# Nanobody designs against an Alicyclobacillus cold-shock domain protein

The target is a cold-shock DNA-binding domain protein from Alicyclobacillus, possibly a single domain of a longer chain. The site is a face of β-strands carrying exposed hydrophobic side chains, together with the loops around it.

Target sequence: MQRGVICFVHPNGRQGVLRVRGGWDLPFDAADCAALGHVRPGDHVAFDVMQTPEGPVAYNLIRRR

Starting nanobody (VHH): QVQLQESGGGLVQPGGSLRLSCAASGFTDSDLADSWVRQAPGEGREWVSFIITEDGSTYYADSVKGRFTIARDNVKNTLYLLMDSLKSDDTAVYYCAKLVLSGGGPLRLYWGQGTQVTVSS

Co-folded model of the target and the binder:
């Protein structure tokens, strides 16, 4: 898993953008992470990356700390 | 096919105002949010503002709150950033970014090419 910090969160609390350690910003989708609950800007997370034709997407988010 | 193009940057004195525009073309999917992100020389990116497409709710970073206003013209498919009371710390390249959900597909984050804003006395 990679690590990052939530940059912003859509009001649905499950989709948004995070910054990967090392400076990249990625869209994330936490919809499949039932135990996660809503994430907030500034939360530290671990995640996997899915490569798509339109670019990488973070998924399988786990809140850290 | 899809493009985001910023415009409206330039050189302005402290206390001045600018309006940035971001014209979107080629998009056929629903977007979730439109945003402005800035990057100063030698700095990381800062997400300064976004607007939720569904209900028009807005967010602003503390660094720009009360000075910047985000707005979207749905007819022209154009995003705006109205910047007032500019300070030297606002000097950066400003990018628009669009968070898009394809029907049944993955989220996608699209970026414009950026427009330079320089605030100097």
């Amino acid at each position: 898993m990679q690590r990052g910090v939530i940059c912003f969160v859509h009001p649905n609390g499950r989709q948004g953008v995070l910054r990967v350690r090392g400076g990249w910003d990625l869209p994330f989708d936490a919809a499949d992470c039932a135990a996660l609950g809503h994430v907030r800007p500034g939360d530290h997370v671990a995640f996997d990356v899915m490569q798509t034709p339109e670019g990488p997407v973070a998924y399988n988010l786990i809140r850290r700390r | 096919q899809v493009q985001l193009q910023e415009s409206g940057g330039g050189l302005v004195q402290p206390g001045g105002s600018l309006r940035l525009s971001c014209a979107a073309s080629g998009f056929t999917d629903s977007d979730l949010a439109d945003s402005w992100v800035r990057q100063a020389p030698g700095e990381g990116r800062e997400w300064v503002s976004f607007i939720i497409t569904e209900d028009g709710s807005t967010y602003y970073a503390d660094s720009v709150k009360g000075r910047f206003t985000i707005a979207r013209d749905n007819v022209k498919n154009t995003l705006y950033l109205l910047m007032d009371s500019l300070k030297s710390d606002d000097t950066a390249v400003y990018y628009c970014a669009k968070l898009v959900l394809s029907g049944g597909g993955p989220l996608r984050l699209y970026w414009g090419q950026g427009t330079q804003v320089t605030v100097s006395s």

All structures and binding outcomes here come from computation, not measurement. Residues are numbered sequentially along each chain rather than by an antibody scheme.

In the starting model, binder Ala33, Trp47, Phe50 and Leu99 gather around target Phe8. From the framework, Trp47 also hydrogen-bonds to target Asp25, and Arg45 forms a backbone hydrogen bond with target Arg19. CDR1 and CDR2 meet the target's His10 loop, while CDR3 runs across target Pro27 to the loop bearing Thr52.

## CDR3 and the loops around the site

Design 1 mutates binder Gly103 to Asp, at a CDR3 position with no lasting target contact. Predicted affinity is essentially unchanged, so Gly stays. The Asp finds no partner either, and its charge probably just faces solvent.

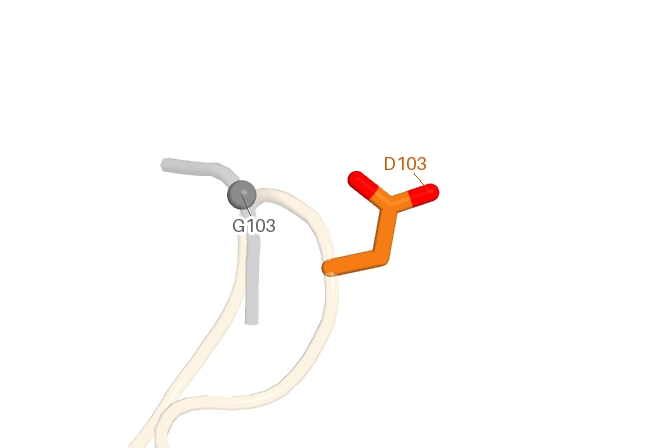
Binder Gly103 to Asp, with no target residue near enough to draw; close-ups show old side chains in gray, new ones in orange and target residues in blue. Throughout, dashed lines are the polar contacts of just the one model drawn; a bond that most other predictions lack is treated as absent in the text.

Design 2 combines Leu32 to Tyr in CDR1, Phe50 to Ile in CDR2 and Arg108 to Asp in CDR3. Leu32 touches target His10 and Gln15, Phe50 touches target Phe8, and Arg108 forms a salt bridge with target Glu54. Predicted affinity is far lower, and no reliable pose emerges. Asp could repel the glutamate and Tyr could crowd its neighbors, but the mutations cannot be judged separately.

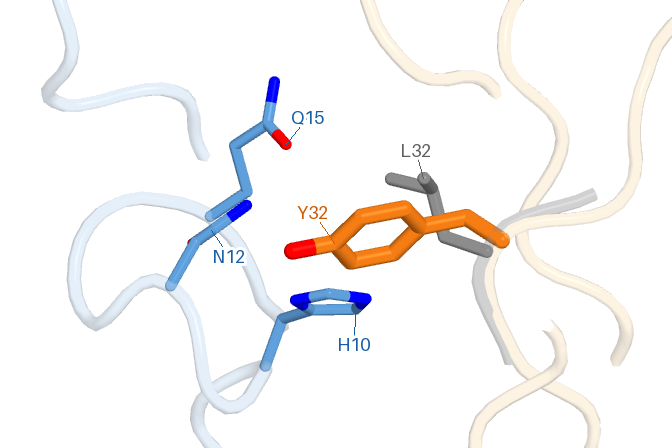
Binder Leu32 to Tyr, laid onto the earlier pose beside target His10, Asn12 and Gln15.

Design 3 changes Ile52 to Phe in CDR2, with Pro106 to Trp and Arg108 to Lys in CDR3. Ile52 lies against target His10 and Pro11, Pro106 against target Thr52, and Arg108 pairs with target Glu54. Predicted affinity is higher, making this the best design so far.

Phe52 adds target Phe8 to its contacts, and Trp106 spreads over target Met50, Thr52, Pro53 and Glu54. Lys108 hydrogen-bonds to that glutamate's backbone in place of the salt bridge. Elsewhere, target His10 gains a backbone hydrogen bond with binder Leu32 and a contact with the binder's own Glu54, while binder Leu99 reaches target Val17. The larger rings plausibly bury more surface, though the gain belongs to the set.

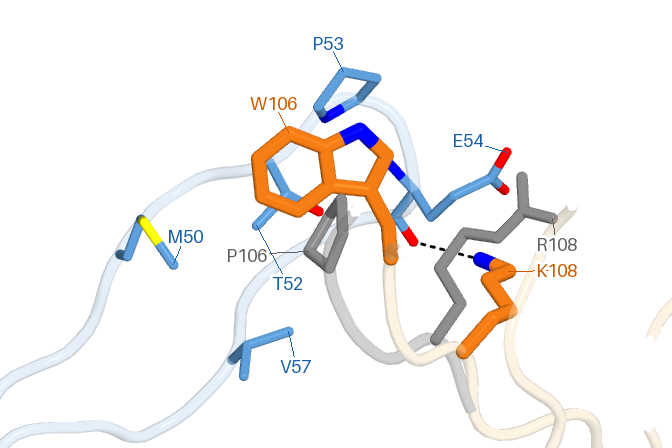
Binder Pro106 to Trp and Arg108 to Lys, with target Met50, Thr52, Pro53, Glu54 and Val57.

Design 4 builds on this with Leu32 to Asn, Asp55 to Leu and Trp106 to Ile. Leu32 engages target His10, Asp55 in CDR2 rests on target Pro11, and Trp106 covers the target's Thr52 loop. The result is a much lower predicted affinity. Leu55 still meets Pro11, but Ile106 keeps only Thr52, Asn32 merely grazes His10, and binder Glu54 loses its packing there. Thinner coverage of both target loops is a likely cause.

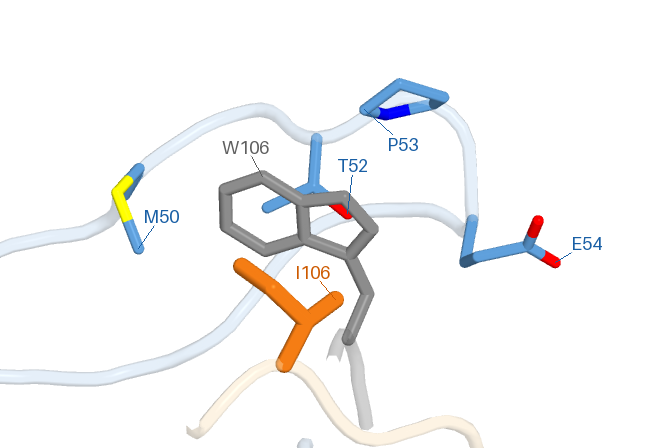
Binder Trp106 to Ile, with target Met50, Thr52, Pro53 and Glu54.

## The strand face and its rim

Design 5 mutates Tyr59 to Asp in CDR2, where the Tyr just brushes target Pro41. Predicted affinity comes out higher, and Asp59 joins the best design so far. It makes no persistent target contact, so the contacts do not explain the gain.

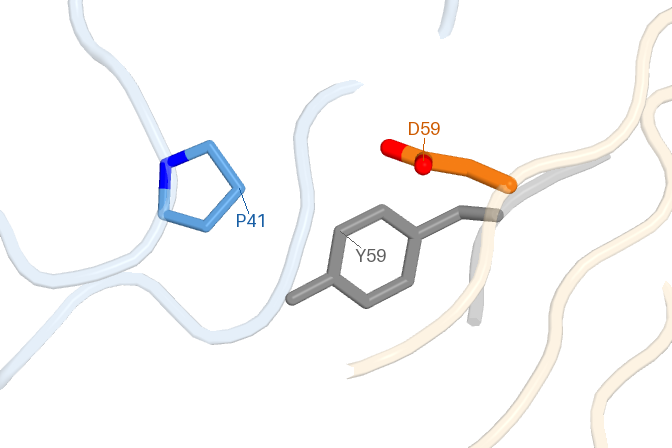
Binder Tyr59 to Asp, near target Pro41.

Design 6 brings together Phe52 to Tyr, Leu99 to Ser and Leu107 to Lys. Phe52 touches target Phe8, His10 and Pro11. In CDR3, Leu99 sits on target Phe8 and Gly16, and Leu107 among target Gln15, Pro27, Asp29 and Val57. Predicted affinity is sharply lower, and the binder's placement becomes uncertain. Polar replacements for the leucines probably give up hydrophobic burial, even with Asp29 near the Lys.

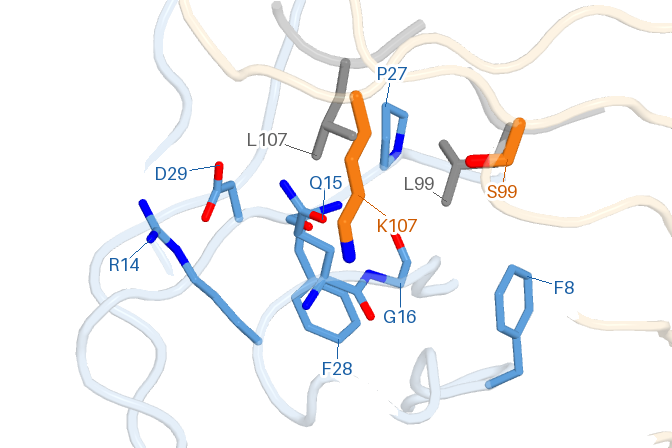
Binder Leu107 to Lys and Leu99 to Ser, laid onto the earlier pose near target Phe8, Gln15, Gly16, Pro27 and Asp29.

Design 7 makes two CDR3 mutations, Trp106 to Arg and Leu109 to Ile. Trp106 spans target Met50 and the Thr52 loop, and Leu109 touches target Val17, Asp25 and Pro27. This pair has far lower predicted affinity. Arg106 keeps the loop but loses Met50, Ile109 exchanges Asp25 for target Leu26, and binder Leu107 picks up target Phe28. Losing the broad ring, adding a β-branch at 109, or both may worsen the fit.

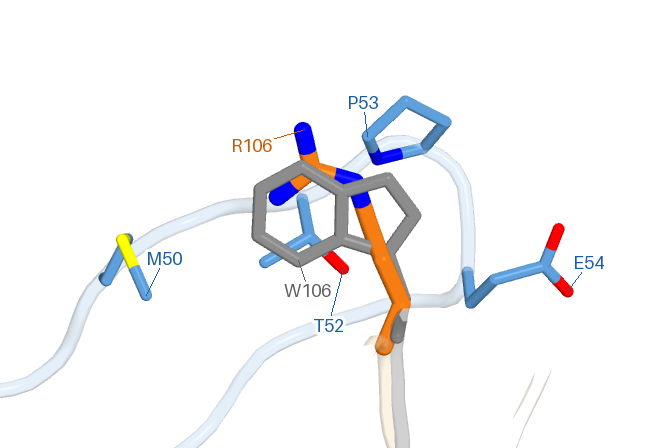
Binder Trp106 to Arg, with target Met50, Thr52, Pro53 and Glu54.

Design 8 returns Phe52 to Ile and changes Leu107 to His. The Phe bridges target Phe8 and the His10 loop, while the Leu lies against target Pro27, Val57 and their polar neighbors. Predicted affinity is much lower, with no dependable model of the complex. Since Ile52 allowed a defined interface at the start, suspicion falls more on the polar His ring.

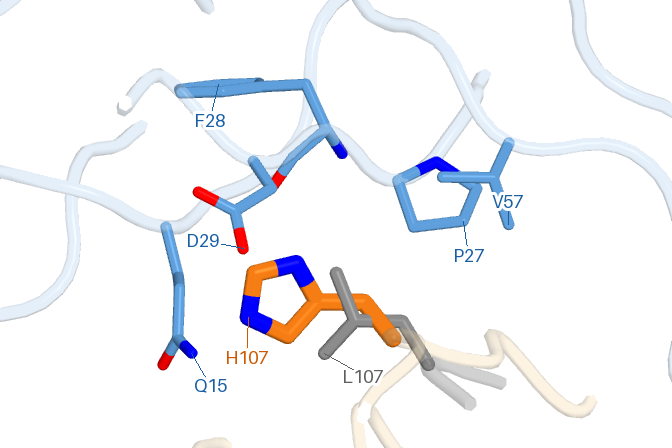
Binder Leu107 to His, among target Gln15, Pro27, Phe28, Asp29 and Val57.

Design 9 carries Ser57 to Ile, Leu107 to Ala and Tyr110 to Pro. Ser57 in CDR2 skims target Pro11, Leu107 covers the patch around target Pro27, and Tyr110 in CDR3 has no regular partner. Predicted affinity is far lower, and the pose is unresolved. Ala may leave the patch uncovered, and Pro may distort the CDR3 backbone.

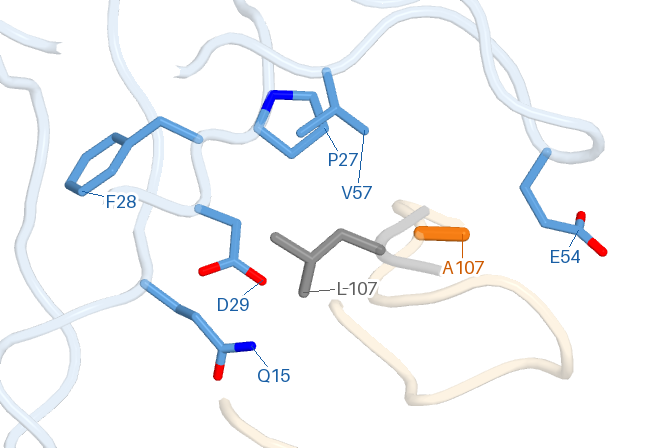
Binder Leu107 to Ala, laid onto the earlier pose with target Gln15, Pro27, Asp29 and Val57.

## CDR2 and CDR3 across the site

Design 10 mutates Ser57 to Gly, Ser102 to Thr and Tyr110 to Lys. Ser57 lightly touches target Pro11, Ser102 in CDR3 rests on target Glu54, and Tyr110 has no stable contact. Predicted affinity holds about level, and design 5 remains the best design so far. Thr102 keeps its contact, while Gly57 and Lys110 engage nothing steadily. Binder Lys108 trades its hydrogen bond to the backbone of target Glu54 for a salt bridge, apparently with little net effect.

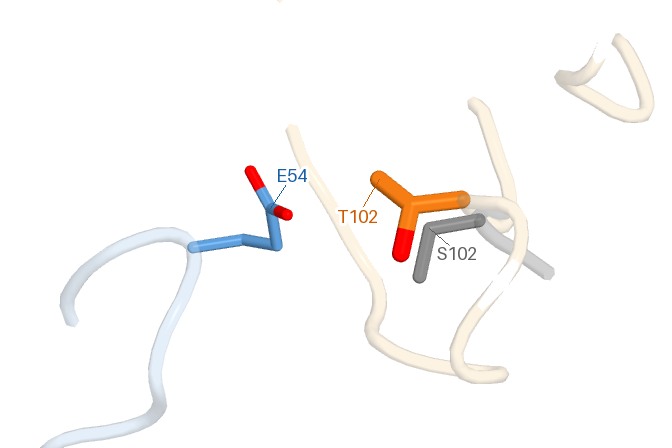
Binder Ser102 to Thr, beside target Glu54.

Design 11 changes only Leu107 to Phe, amid target Gln15, Pro27, Asp29 and Val57. That is enough to make predicted affinity far lower and leave no trustworthy pose. Phe is also hydrophobic, so this spot seems to select for the size and shape of Leu. The earlier replacements of Leu107 fit that reading.

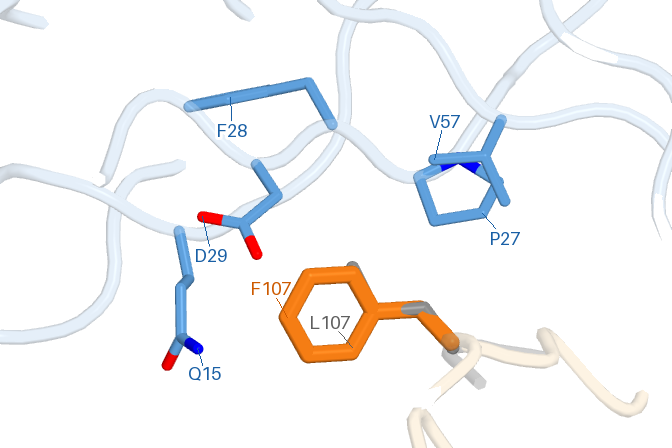
Binder Leu107 to Phe, among target Gln15, Pro27, Phe28, Asp29 and Val57.

Design 12 pairs Leu99 to Gly with Ser102 to Tyr. The Leu touches target Phe8 and Gly16, and the Ser touches target Glu54. Much lower predicted affinity follows, without a settled binding mode. Gly probably opens a cavity beside Phe8 and loosens CDR3, although the bulky Tyr could contribute.

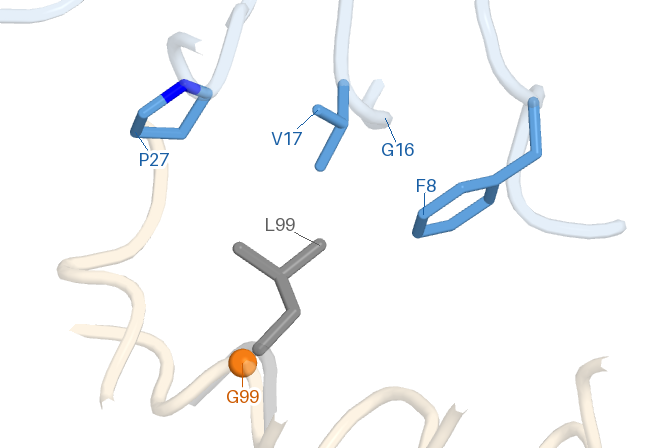
Binder Leu99 to Gly, laid onto the earlier pose with target Phe8, Gly16, Val17 and Pro27.

Design 13 combines Phe52 to Asn with Leu109 to Ile. Phe52 contacts target Phe8, His10 and Pro11, and Leu109 contacts target Val17, Asp25 and Pro27. Predicted affinity is lower by a wide margin. Asn52 retains only Pro11, and Ile109 again shifts from Asp25 to target Leu26. Lost aromatic packing is a reasonable explanation, but Ile109 is shared with design 7 and could be costly in both.

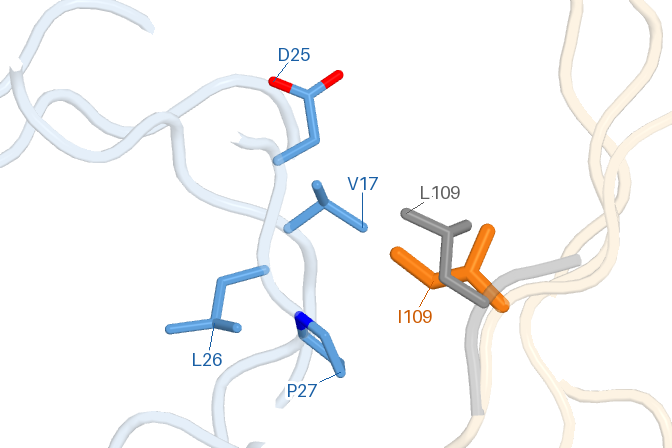
Binder Leu109 to Ile, with target Val17, Asp25, Leu26 and Pro27.

Design 14 isolates Ser102 to Thr, next to target Glu54. There is no appreciable change in predicted affinity, and Ser stays. Thr touches the same residue, so its extra methyl group appears to add little.

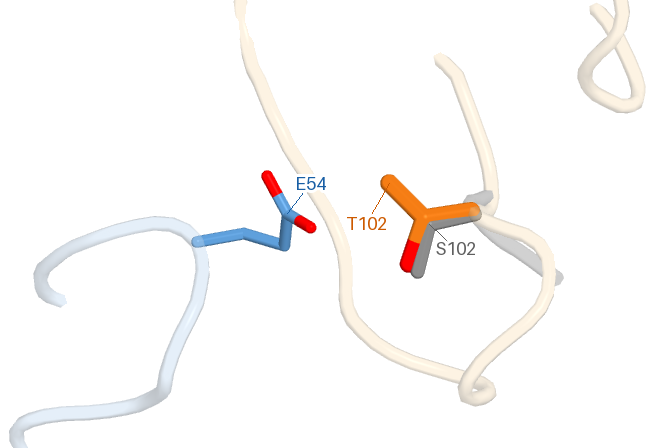
Binder Ser102 to Thr, with target Glu54.

Design 15 mutates Asp59 to Met, replacing a side chain with no consistent target contact. Predicted affinity is about the same, so Met is not adopted. It only grazes target Pro41, presumably burying too little surface to matter.

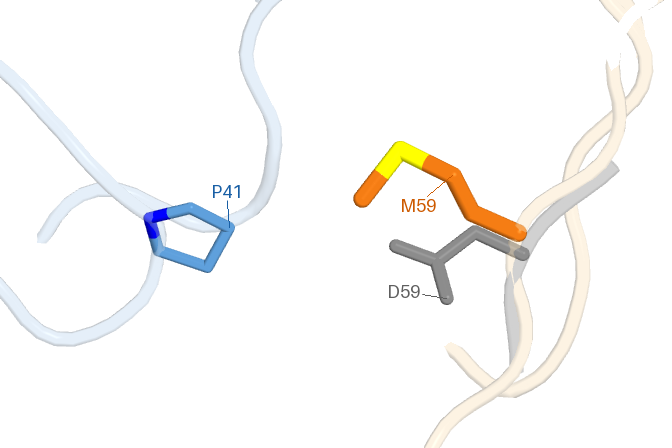
Binder Asp59 to Met, near target Pro41.

Design 16 changes binder Glu54 to Tyr, Trp106 to Asn and Leu107 to Asn. This CDR2 glutamate brushes target His10 and Asn12, while Trp106 and Leu107 cover the target's Thr52 loop and Pro27 patch. Predicted affinity is far lower, and the complex cannot be modelled with confidence. Small polar amides likely cannot replace the adjacent hydrophobic side chains; the Tyr's role is unclear.

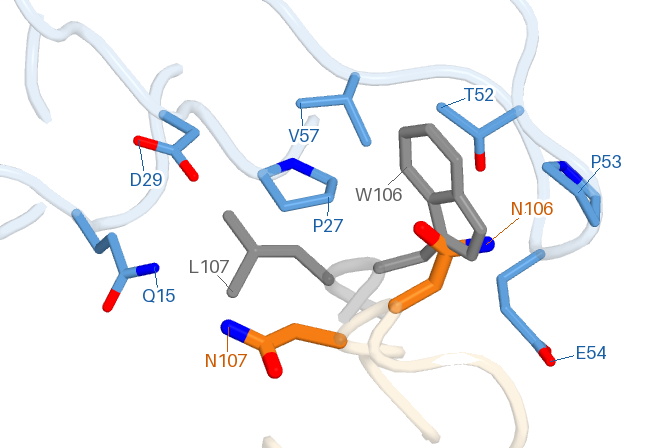
Binder Leu107 to Asn and Trp106 to Asn, laid onto the earlier pose near target Gln15, Pro27, Asp29, Thr52, Pro53, Glu54 and Val57.

## CDR2 around target Phe8 and Pro11

Design 17 combines Phe50 to Ile with Asp59 to Met. Phe50 lies against target Phe8, and Asp59 has no steady partner. Predicted affinity is higher, and both mutations enter the best design so far.

Ile50 still touches Phe8, and Met59 now packs against both Phe8 and target Pro41. Binder Phe52 gains target Val9 and binder Asp55 settles on target Pro11, although binder Leu32 loses its backbone hydrogen bond with target His10. Met59 alone was neutral, so the smaller Ile50 may give it room to reach Phe8. Ile50 is never tested alone and might also help independently.

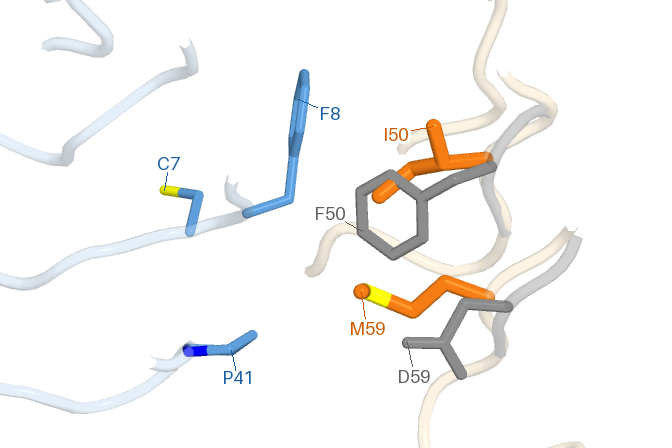
Binder Phe50 to Ile and Asp59 to Met, with target Cys7, Phe8 and Pro41.

Design 18 mutates Asp55 to Leu, where the Asp rests on target Pro11. Predicted affinity barely moves, and Asp stays. Leu keeps that contact, while binder Phe52 loses target Val9 and binder Glu54 loses target His10. Extra hydrophobicity here seems to bring no net benefit.

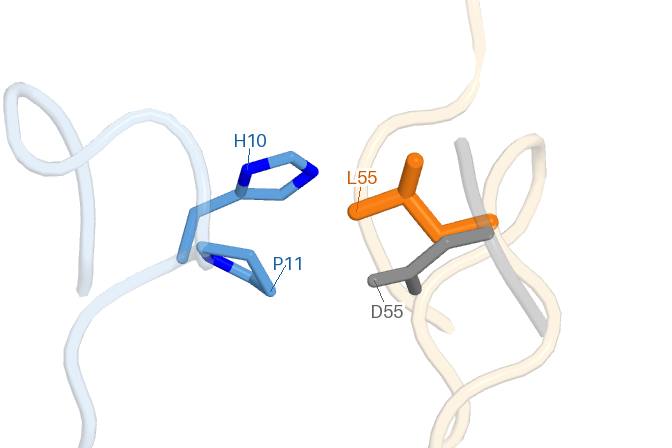
Binder Asp55 to Leu, with target His10 and Pro11.

## The whole interface

Design 17 is the best overall, with far higher predicted affinity than the start. It carries Phe50 to Ile, Ile52 to Phe, Tyr59 to Met (by way of Asp), Pro106 to Trp and Arg108 to Lys.

Final sequence: QVQLQESGGGLVQPGGSLRLSCAASGFTDSDLADSWVRQAPGEGREWVSIIFTEDGSTMYADSVKGRFTIARDNVKNTLYLLMDSLKSDDTAVYYCAKLVLSGGGWLKLYWGQGTQVTVSS

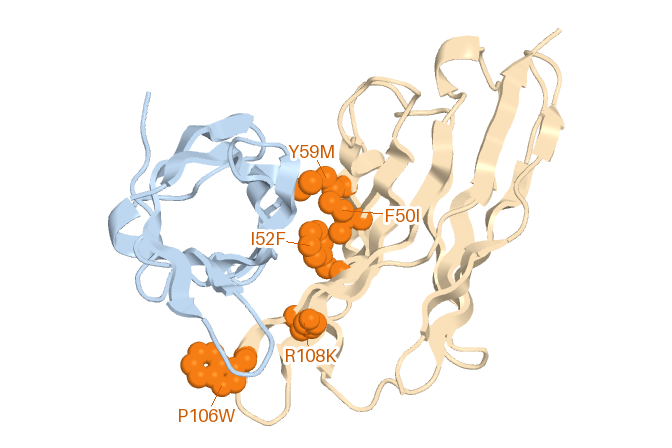
The final complex, with the target in pale blue, the binder in pale orange and side chains that differ from the start as orange spheres.

The predictions favor a hydrophobic enclosure for target Phe8, made of an aromatic ring at binder position 52, Leu at 99, and Ile50 paired with a flexible Met59. Binder Ala33 and Trp47 complete it, though neither is varied. Along CDR3, they favor a broad ring at 106 over target Met50 and the Thr52 loop, Leu at 107 against target Pro27 and Val57, and Leu at 109 on target Val17. Lys or Arg at 108 can engage target Glu54.

The clearest thing to avoid is replacing binder Leu107, where even Phe alone gives much lower predicted affinity. The predictions also disfavor small or polar side chains at binder positions 52, 99 and 106, and Ile at 109, though that evidence comes from combined mutations. The substitutions tried singly at 55, 102 and 103 make little difference, so the predicted gains lie mainly in fitting nonpolar side chains closely to the strand face and its flanking loops.